# Editing a nanobody against a UPF0033 domain-containing protein

The target was a UPF0033 domain-containing protein from Bacillota.

Target sequence: MVDARGFSCPMPVVMTKKEIEKTKAAQLEVMVDNKVSVENITRFAQNIGYSVEVVKEGEDFKLKLKK

Starting nanobody, numbered sequentially along the chain: QVQLVESGGGMVQPGGSLRLSCAASGFTFSDSADSWVRRAPGKGPEWVSTIYDGTGFTSYAESVEGRFTISRDNAKNTLYLQMNSLKPEDTALYYCAKYYLLSERSFEVYWGQGTQVTVSS

Structure prediction before any mutation:
């Protein structure tokens, strides 16, 4: 799981990319606290072959990345 | 010592184009993100665009998507922003920034001094 809450562009995508590269995980959860990060991580993840489910958790967003 | 120097700003009429450059010195990258951030008069910083290391993946703020193109020449260690169809609202001081992830939750960022873009008739 990547917790990118409290970070603004470009850091949520950078943190997500690094975790994927390190673990090569087929499934990953990412927490963010703004819609721009949701959009950017979603586009990034889809570009590299993941599907993305977005779950709103209070004021936060959980992104579930799956290959 | 890392140094970033922006250039290419100036005055242009609405609908015009400019290309900004950011020359980096003092290091090379294997794991960085490069961004353009702008600050309009009386406003806080607004993220404009990022190019990510390795894949060439790029992202843009909604307000500039389709008009601006970020690119990078790794051999020259230089970041670019091609700005087309410029509008008065694009008037701002444009900064380049280089981000390095130090750990899972910490990073360093290096900023240039900025280059002024003014769009007016």
């Amino acid at each position: 799981m990547v917790d990118a809450r409290g970070f603004s562009c470009p850091m949520p995508v950078v943190m997500t990319k690094k975790e994927i590269e390190k673990t090569k995980a087929a499934q990953l959860e990412v927490m963010v606290d703004n819609k721009v990060s949701v959009e950017n991580i979603t586009r990034f993840a889809q570009n590299i072959g993941y599907s993305v489910e977005v779950v709103k958790e209070g004021e936060d967003f959980k992104l579930k990345l799956k290959k | 010592q890392v140094q970033l120097v922006e250039s290419g700003g100036g005055m242009v009429q609405p609908g015009g184009s400019l290309r900004l450059s950011c020359a980096a010195s003092g290091f090379t990258f294997s794991d960085s993100a490069d961004s353009w951030v702008r600050r309009a008069p009386g406003k806080g910083p607004e993220w404009v665009s990022t190019i990510y290391d390795g894949t060439g993946f790029t992202s843009y703020a909604e307000s500039v998507e389709g008009r601006f193109t970020i690119s990078r020449d790794n051999a020259k260690n230089t970041l670019y922003l091609q700005m087309n169809s410029l509008k008065p609202e694009d008037t701002a001081l444009y900064y380049c920034a280089k981000y390095y992830l130090l750990s899972e939750r910490s990073f360093e960022v290096y900023w240039g001094q900025g280059t002024q873009v003014t769009v007016s008739s």

All structures and effects on binding were computed predictions, not measurements.

## Aromatic side chains and their neighbours

The first variant combined p.Phe57His and p.Phe107Tyr in the binder, and predicted binding improved over the starting design. In CDR2, Phe57 had rested against target Arg43, Phe44 and Asn47, whereas the smaller, more polar histidine kept only Phe44. In CDR3, Tyr107 preserved the aromatic contact with target Phe7 and Met11. The contacts did not explain the gain, and neither edit could be credited alone. Both were carried into the reference, the best design so far, on which each new variant was built.

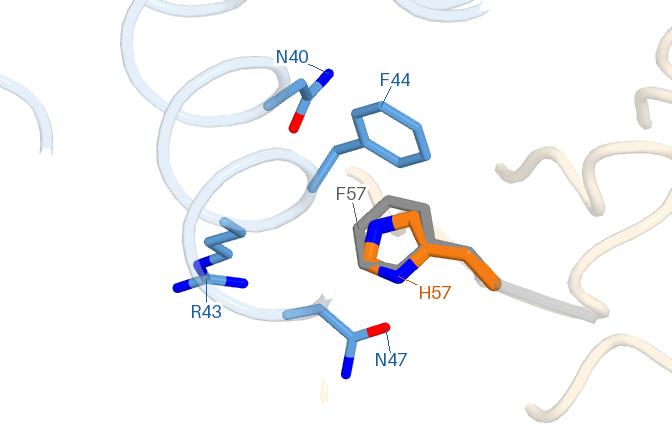
The p.Phe57His edit, with the old side chain gray, the new one orange, and target Asn40, Arg43, Phe44 and Asn47 blue. Throughout, dashed lines are the polar contacts of just the one model drawn; the text follows the consensus of the predictions, so the two can differ.

With p.Ser59Leu and p.Tyr99Ile in place, modelled binding was far weaker than for the reference. Ser59 in CDR2 had only grazed target Asn40, while Tyr99 in CDR3 had lain against target Pro10 and Met11. The variant could not be placed reliably on the target, so lost ring contacts and added bulk at position 59 both remained possible causes.

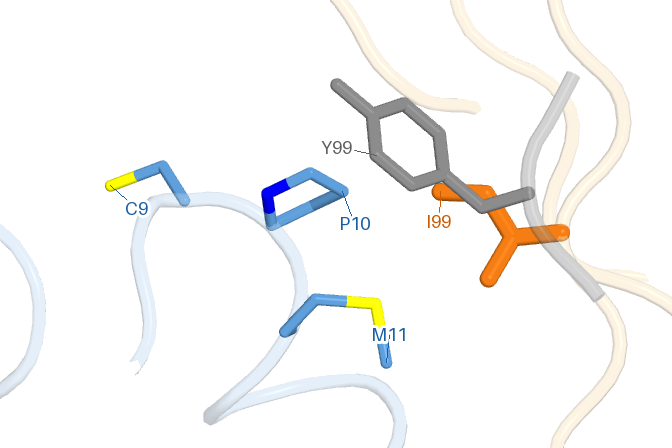
The p.Tyr99Ile edit with target Cys9, Pro10 and Met11.

The CDR1 edit p.Ser35Leu pushed predicted binding sharply downward. Serine had just reached target Pro10. Leucine made fuller contact with that proline, but binder Thr50 lost its own contact there. This suggested a tight space in which a larger side chain competed with its neighbours.

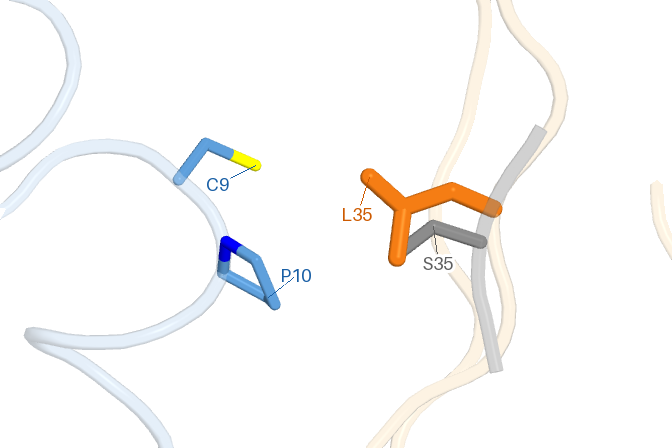
The p.Ser35Leu edit beside target Cys9 and Pro10.

After p.Leu101Met in CDR3, computed binding was essentially unchanged. Leucine had touched target Val14 and Lys18, and the longer, flexible methionine also reached Met11 and Met15 on the same helix. The wider reach brought no evident benefit, and Leu101 stayed.

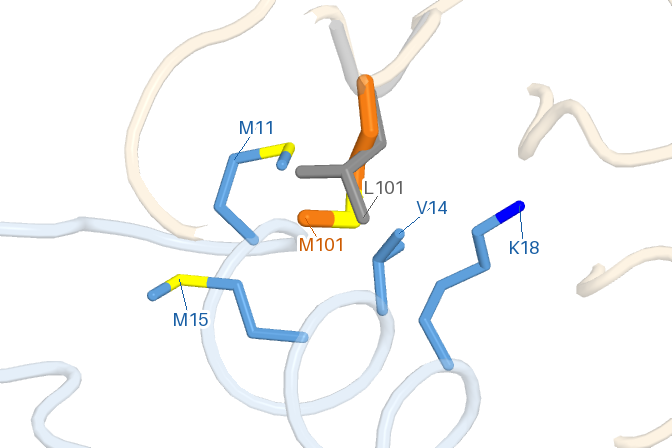
The p.Leu101Met edit with target Met11, Val14, Met15 and Lys18.

A variant carrying p.Ser35Met and p.His57Tyr was predicted to bind much more weakly than the reference. Met35 pressed against target Pro10, and Tyr57 added target Asn47 to the Phe44 contact. Elsewhere, binder Thr55 gained target Lys17 and binder Leu101 gained target Met11, but binder Trp47 and Thr50 lost target Cys9 and Pro10, respectively. The Thr50 loss echoed p.Ser35Leu and hinted at crowding again, although the tyrosine's share was unknown.

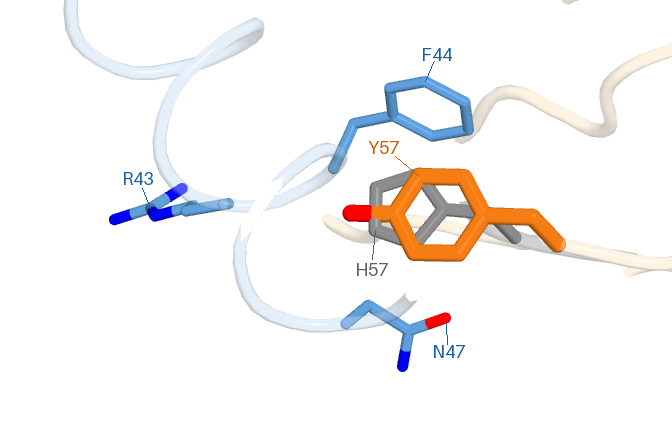
The p.His57Tyr edit with target Arg43, Phe44 and Asn47.

On its own, p.Ser35Glu drove expected binding steeply down. No dependable bound arrangement emerged to compare with serine's light touch on target Pro10. Glutamate, like leucine and methionine, was probably too large, and burying its charge beside a nonpolar ring could have added a further cost.

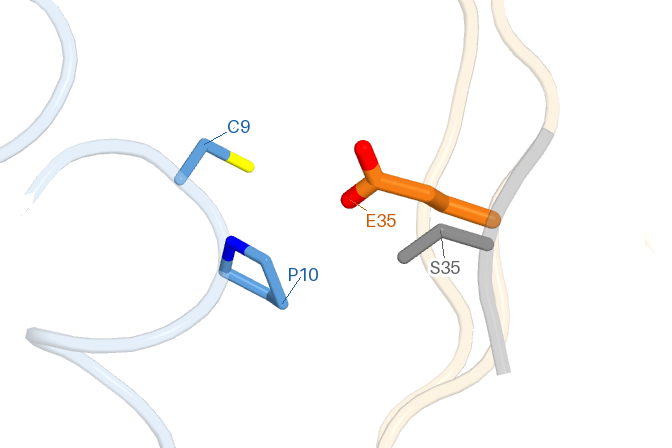
The p.Ser35Glu edit with target Cys9 and Pro10.

## Along the target's first helix and the loop before it

Predicted binding improved after p.Gly56Asp and p.Glu104Lys. Position 56 in CDR2 made no lasting target contact before or after. In CDR3, Glu104 had formed a salt bridge with target Lys22 while sitting near the like charge of target Glu19. Lys104 only brushed target Met15 and Lys22, and binder Leu101 gained contact with target Met11. Relief of the acidic repulsion may have outweighed the lost bridge, but the edits were not tested separately. Both entered the reference.

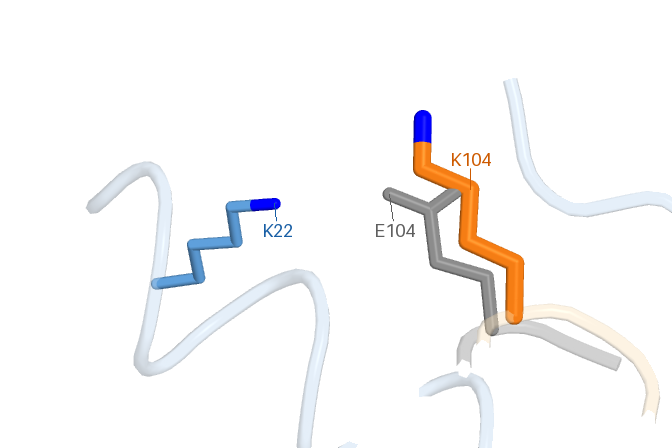
The p.Glu104Lys edit near target Lys22.

With p.Leu101Met tried in this new background, modelled binding was about the same as for the reference. Leucine by now reached target Met11, Val14, Met15 and Lys18, and methionine simply matched it, while binder Arg105 lost a hydrogen bond to the backbone of target Arg5. Either hydrophobic side chain seemed to suit this patch, and leucine was retained.

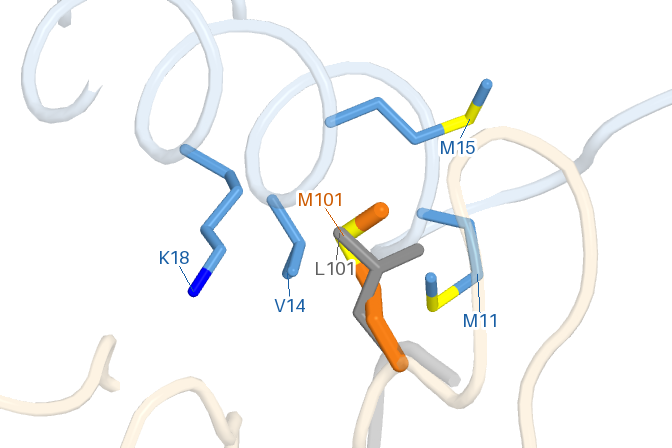
The p.Leu101Met edit among target Met11, Val14, Met15 and Lys18.

In CDR1, p.Ala33Trp sent predicted binding far lower. Alanine's methyl group had sat against target Pro10, and with tryptophan the binder had no trustworthy placement. The likeliest reading was that a large double ring could not fit where the two proteins approached so closely.

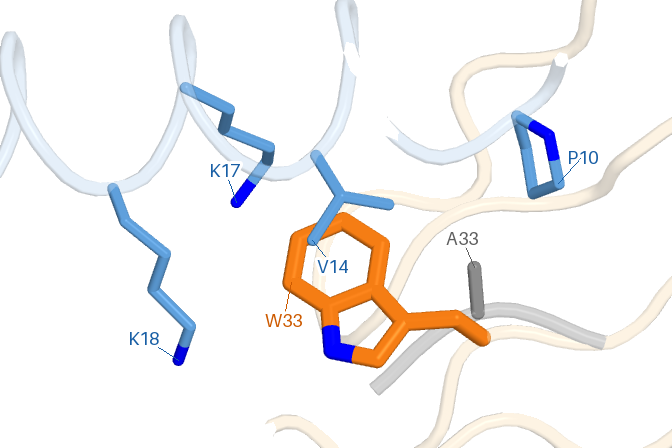
The p.Ala33Trp edit with target Pro10, Val14, Lys17 and Lys18.

Computed binding was reduced after p.Arg105Asn in CDR3. Arginine had hydrogen-bonded to the backbone of target Asp3 and Arg5, formed a salt bridge with Asp3, and leaned on target Phe7. Asparagine kept only the Phe7 contact. Short and neutral, it apparently could not replace arginine's polar hold on this loop, so Arg105 stayed.

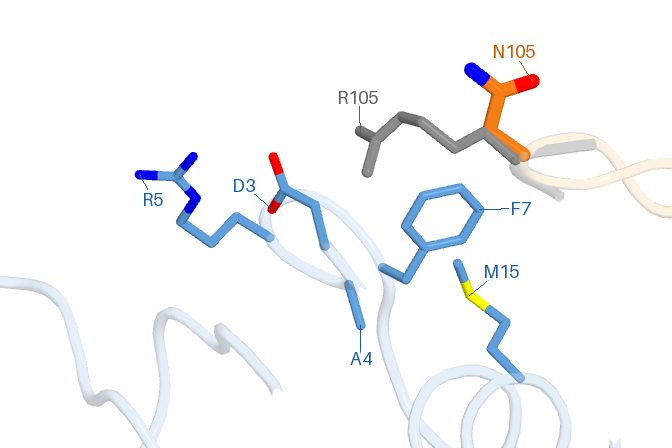
The p.Arg105Asn edit with target Asp3, Ala4, Arg5, Phe7 and Met15.

## CDR2 and its neighbours across the target helices

With p.Asp31Thr and p.Ser59Lys in place, expected binding was far weaker than for the reference. Asp31 in CDR1 had formed a salt bridge with target Lys18, though it also lay near the like charge of target Glu21, and Ser59 had skimmed target Asn40. The new complex was too uncertain to read contacts from. Removing the bridge or placing a long, positive side chain near target Arg43 might have been responsible.

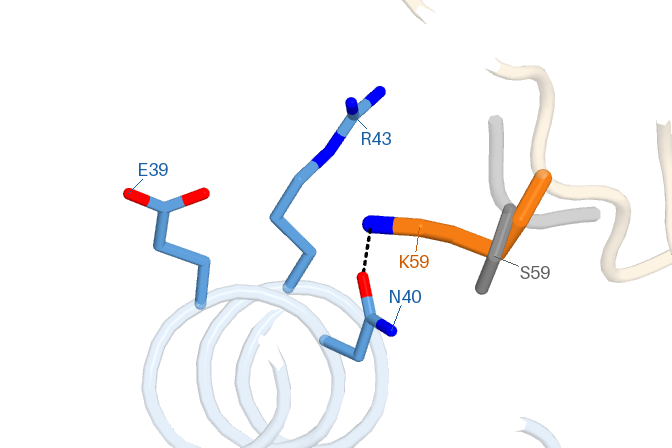
The p.Ser59Lys edit with target Glu39, Asn40 and Arg43.

Together, p.Asp53Phe and p.Thr55Arg pushed modelled binding strongly downward. At position 53, a backbone hydrogen bond to target Lys17 gave way to simple packing against that lysine. Thr55 had lightly touched the same residue, whereas Arg55 found no steady partner, and binder Leu101 lost target Met11. The missing hydrogen bond and a more positive loop facing a lysine were both plausible penalties.

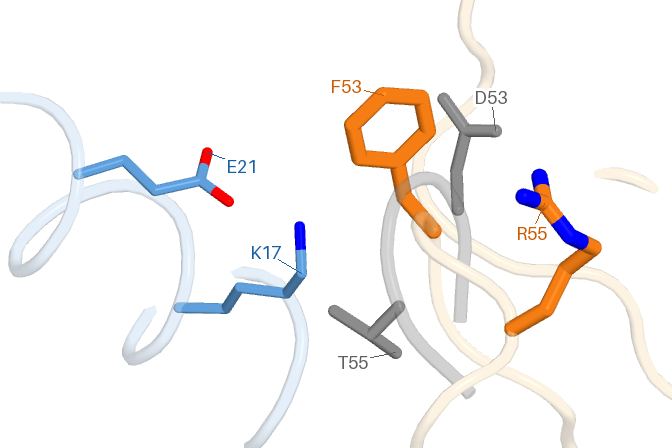
The p.Asp53Phe and p.Thr55Arg edits with target Lys17 and Glu21.

After p.Ser59Tyr and p.Lys104Tyr, predicted binding was greatly reduced. Both positions traded glancing contacts for firmer ones: Tyr59 lay against target Asn40 and Arg43, and Tyr104 hydrogen-bonded to the backbone of target Asp3. However, target Arg43 lost its salt bridge with binder framework residue Glu65 and the contact that binder His57 had by then made with it. Tyr59 may have displaced more useful partners, though Tyr104 could also have contributed.

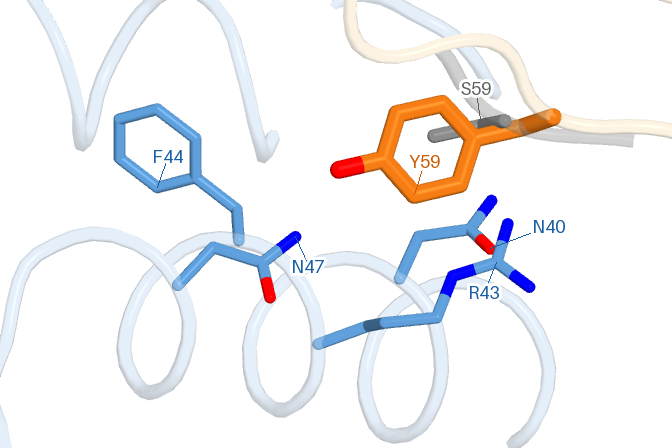
The p.Ser59Tyr edit with target Asn40, Arg43, Phe44 and Asn47.

The variant with p.His57Asn and p.Tyr99Ala was computed to bind far more weakly than the reference. The binder shifted on the target, and Asn57 hydrogen-bonded to target Lys17 and Glu21 instead of meeting Arg43 and Phe44. Ala99 kept target Met11 but lost Pro10. Binder Ala33, Ser35 and Val37 picked up contacts, while binder Asp31 lost its salt bridge. Removing both rings may have taken away the shape that held the binder in register.

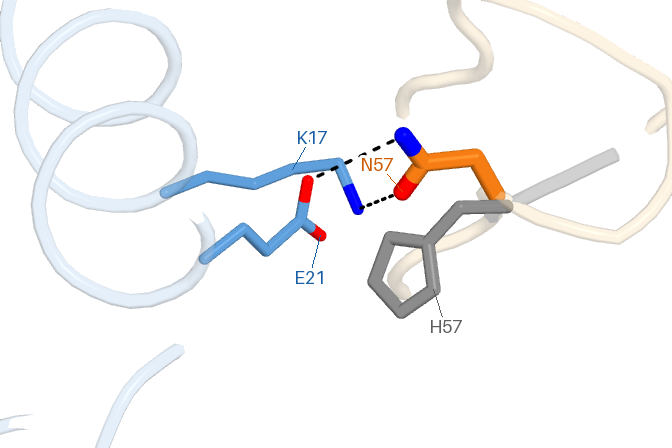
The p.His57Asn edit with target Lys17 and Glu21, the old binder superimposed on the new pose.

The pair p.Tyr52Gln and p.Tyr99Trp lowered predicted binding by a wide margin. Tyr52 had covered target Pro10, Val13 and Val14, and Tyr99 had met target Pro10 and Met11. No convincing complex was obtained afterwards. Glutamine may have offered too little nonpolar surface, or tryptophan too much bulk, but the effects could not be separated.

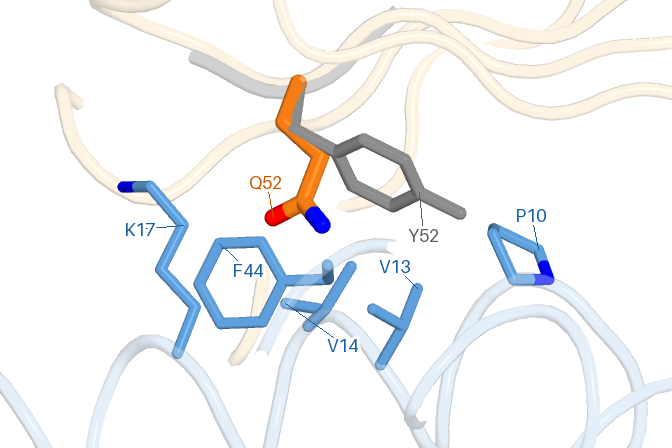
The p.Tyr52Gln edit with target Pro10, Val13, Val14, Lys17 and Phe44.

Modelled binding improved after p.Asp53Pro. Proline kept the backbone hydrogen bond to target Lys17, so that bond did not need the acidic side chain. Its ring may have steadied CDR2 in a suitable shape, which phenylalanine would not have done. Binder Asp31 lost both its salt bridge with target Lys18 and its unfavourable closeness to target Glu21, so the contacts alone gave no clear explanation. The edit was kept.

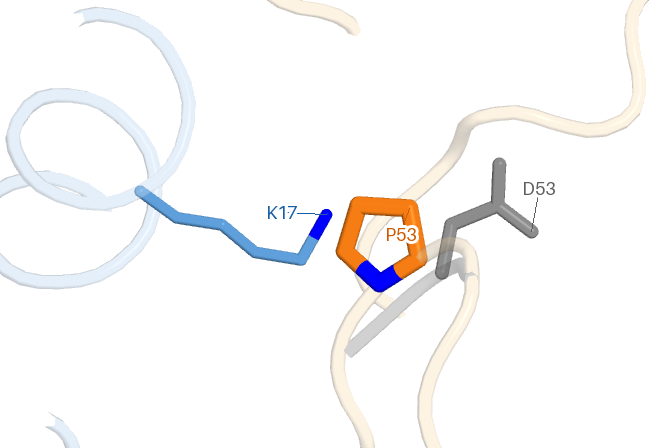
The p.Asp53Pro edit beside target Lys17.

## The interface as a whole

The best design carried p.Asp53Pro, p.Gly56Asp, p.Phe57His, p.Glu104Lys and p.Phe107Tyr, and its predicted binding was far better than that of the starting nanobody, with a confidently modelled interface.

Final sequence: QVQLVESGGGMVQPGGSLRLSCAASGFTFSDSADSWVRRAPGKGPEWVSTIYPGTDHTSYAESVEGRFTISRDNAKNTLYLQMNSLKPEDTALYYCAKYYLLSKRSYEVYWGQGTQVTVSS

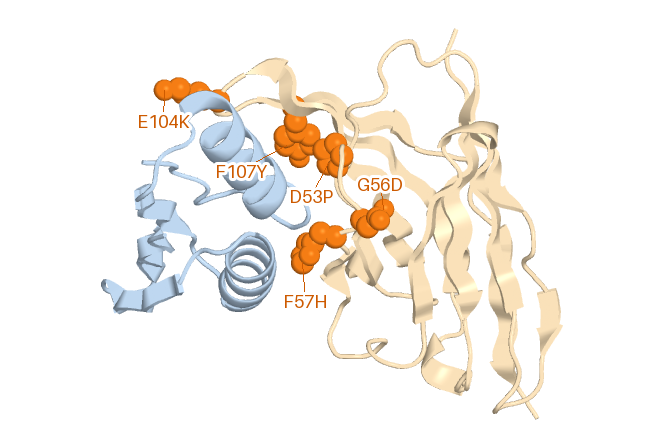
The whole final complex, with the target pale blue, the binder pale orange, and side chains that differ from the start as orange spheres.

The predictions favoured a close fit around target Pro10, supplied by binder Ala33, Thr50 and Tyr99, with a small serine at position 35. Along the adjoining target surface, the best design placed aromatic Tyr52 against Val13 and Val14, and Tyr107 against Phe7 and Met11. Leucine and methionine served about equally at binder position 101. Framework Trp47, never edited, covered target Cys9 and Val36.

Around this nonpolar centre, the predictions favoured a long, positive Arg105 for the target's Asp3 loop, and Pro53 with its backbone bond to target Lys17. Binder His57 met target Arg43 and Phe44, and binder Glu65 bridged to that arginine. Asp56, His57, Lys104 and Tyr107 entered the binder only in pairs, so their individual worth remained open.

The clearest things to avoid were bulk at binder positions 33 and 35 and a short, neutral replacement for Arg105. Enlarging Ser59 or replacing Tyr99 always accompanied a large predicted loss, though never as a lone edit. Added contact did not by itself improve predicted binding, particularly when neighbouring residues lost theirs.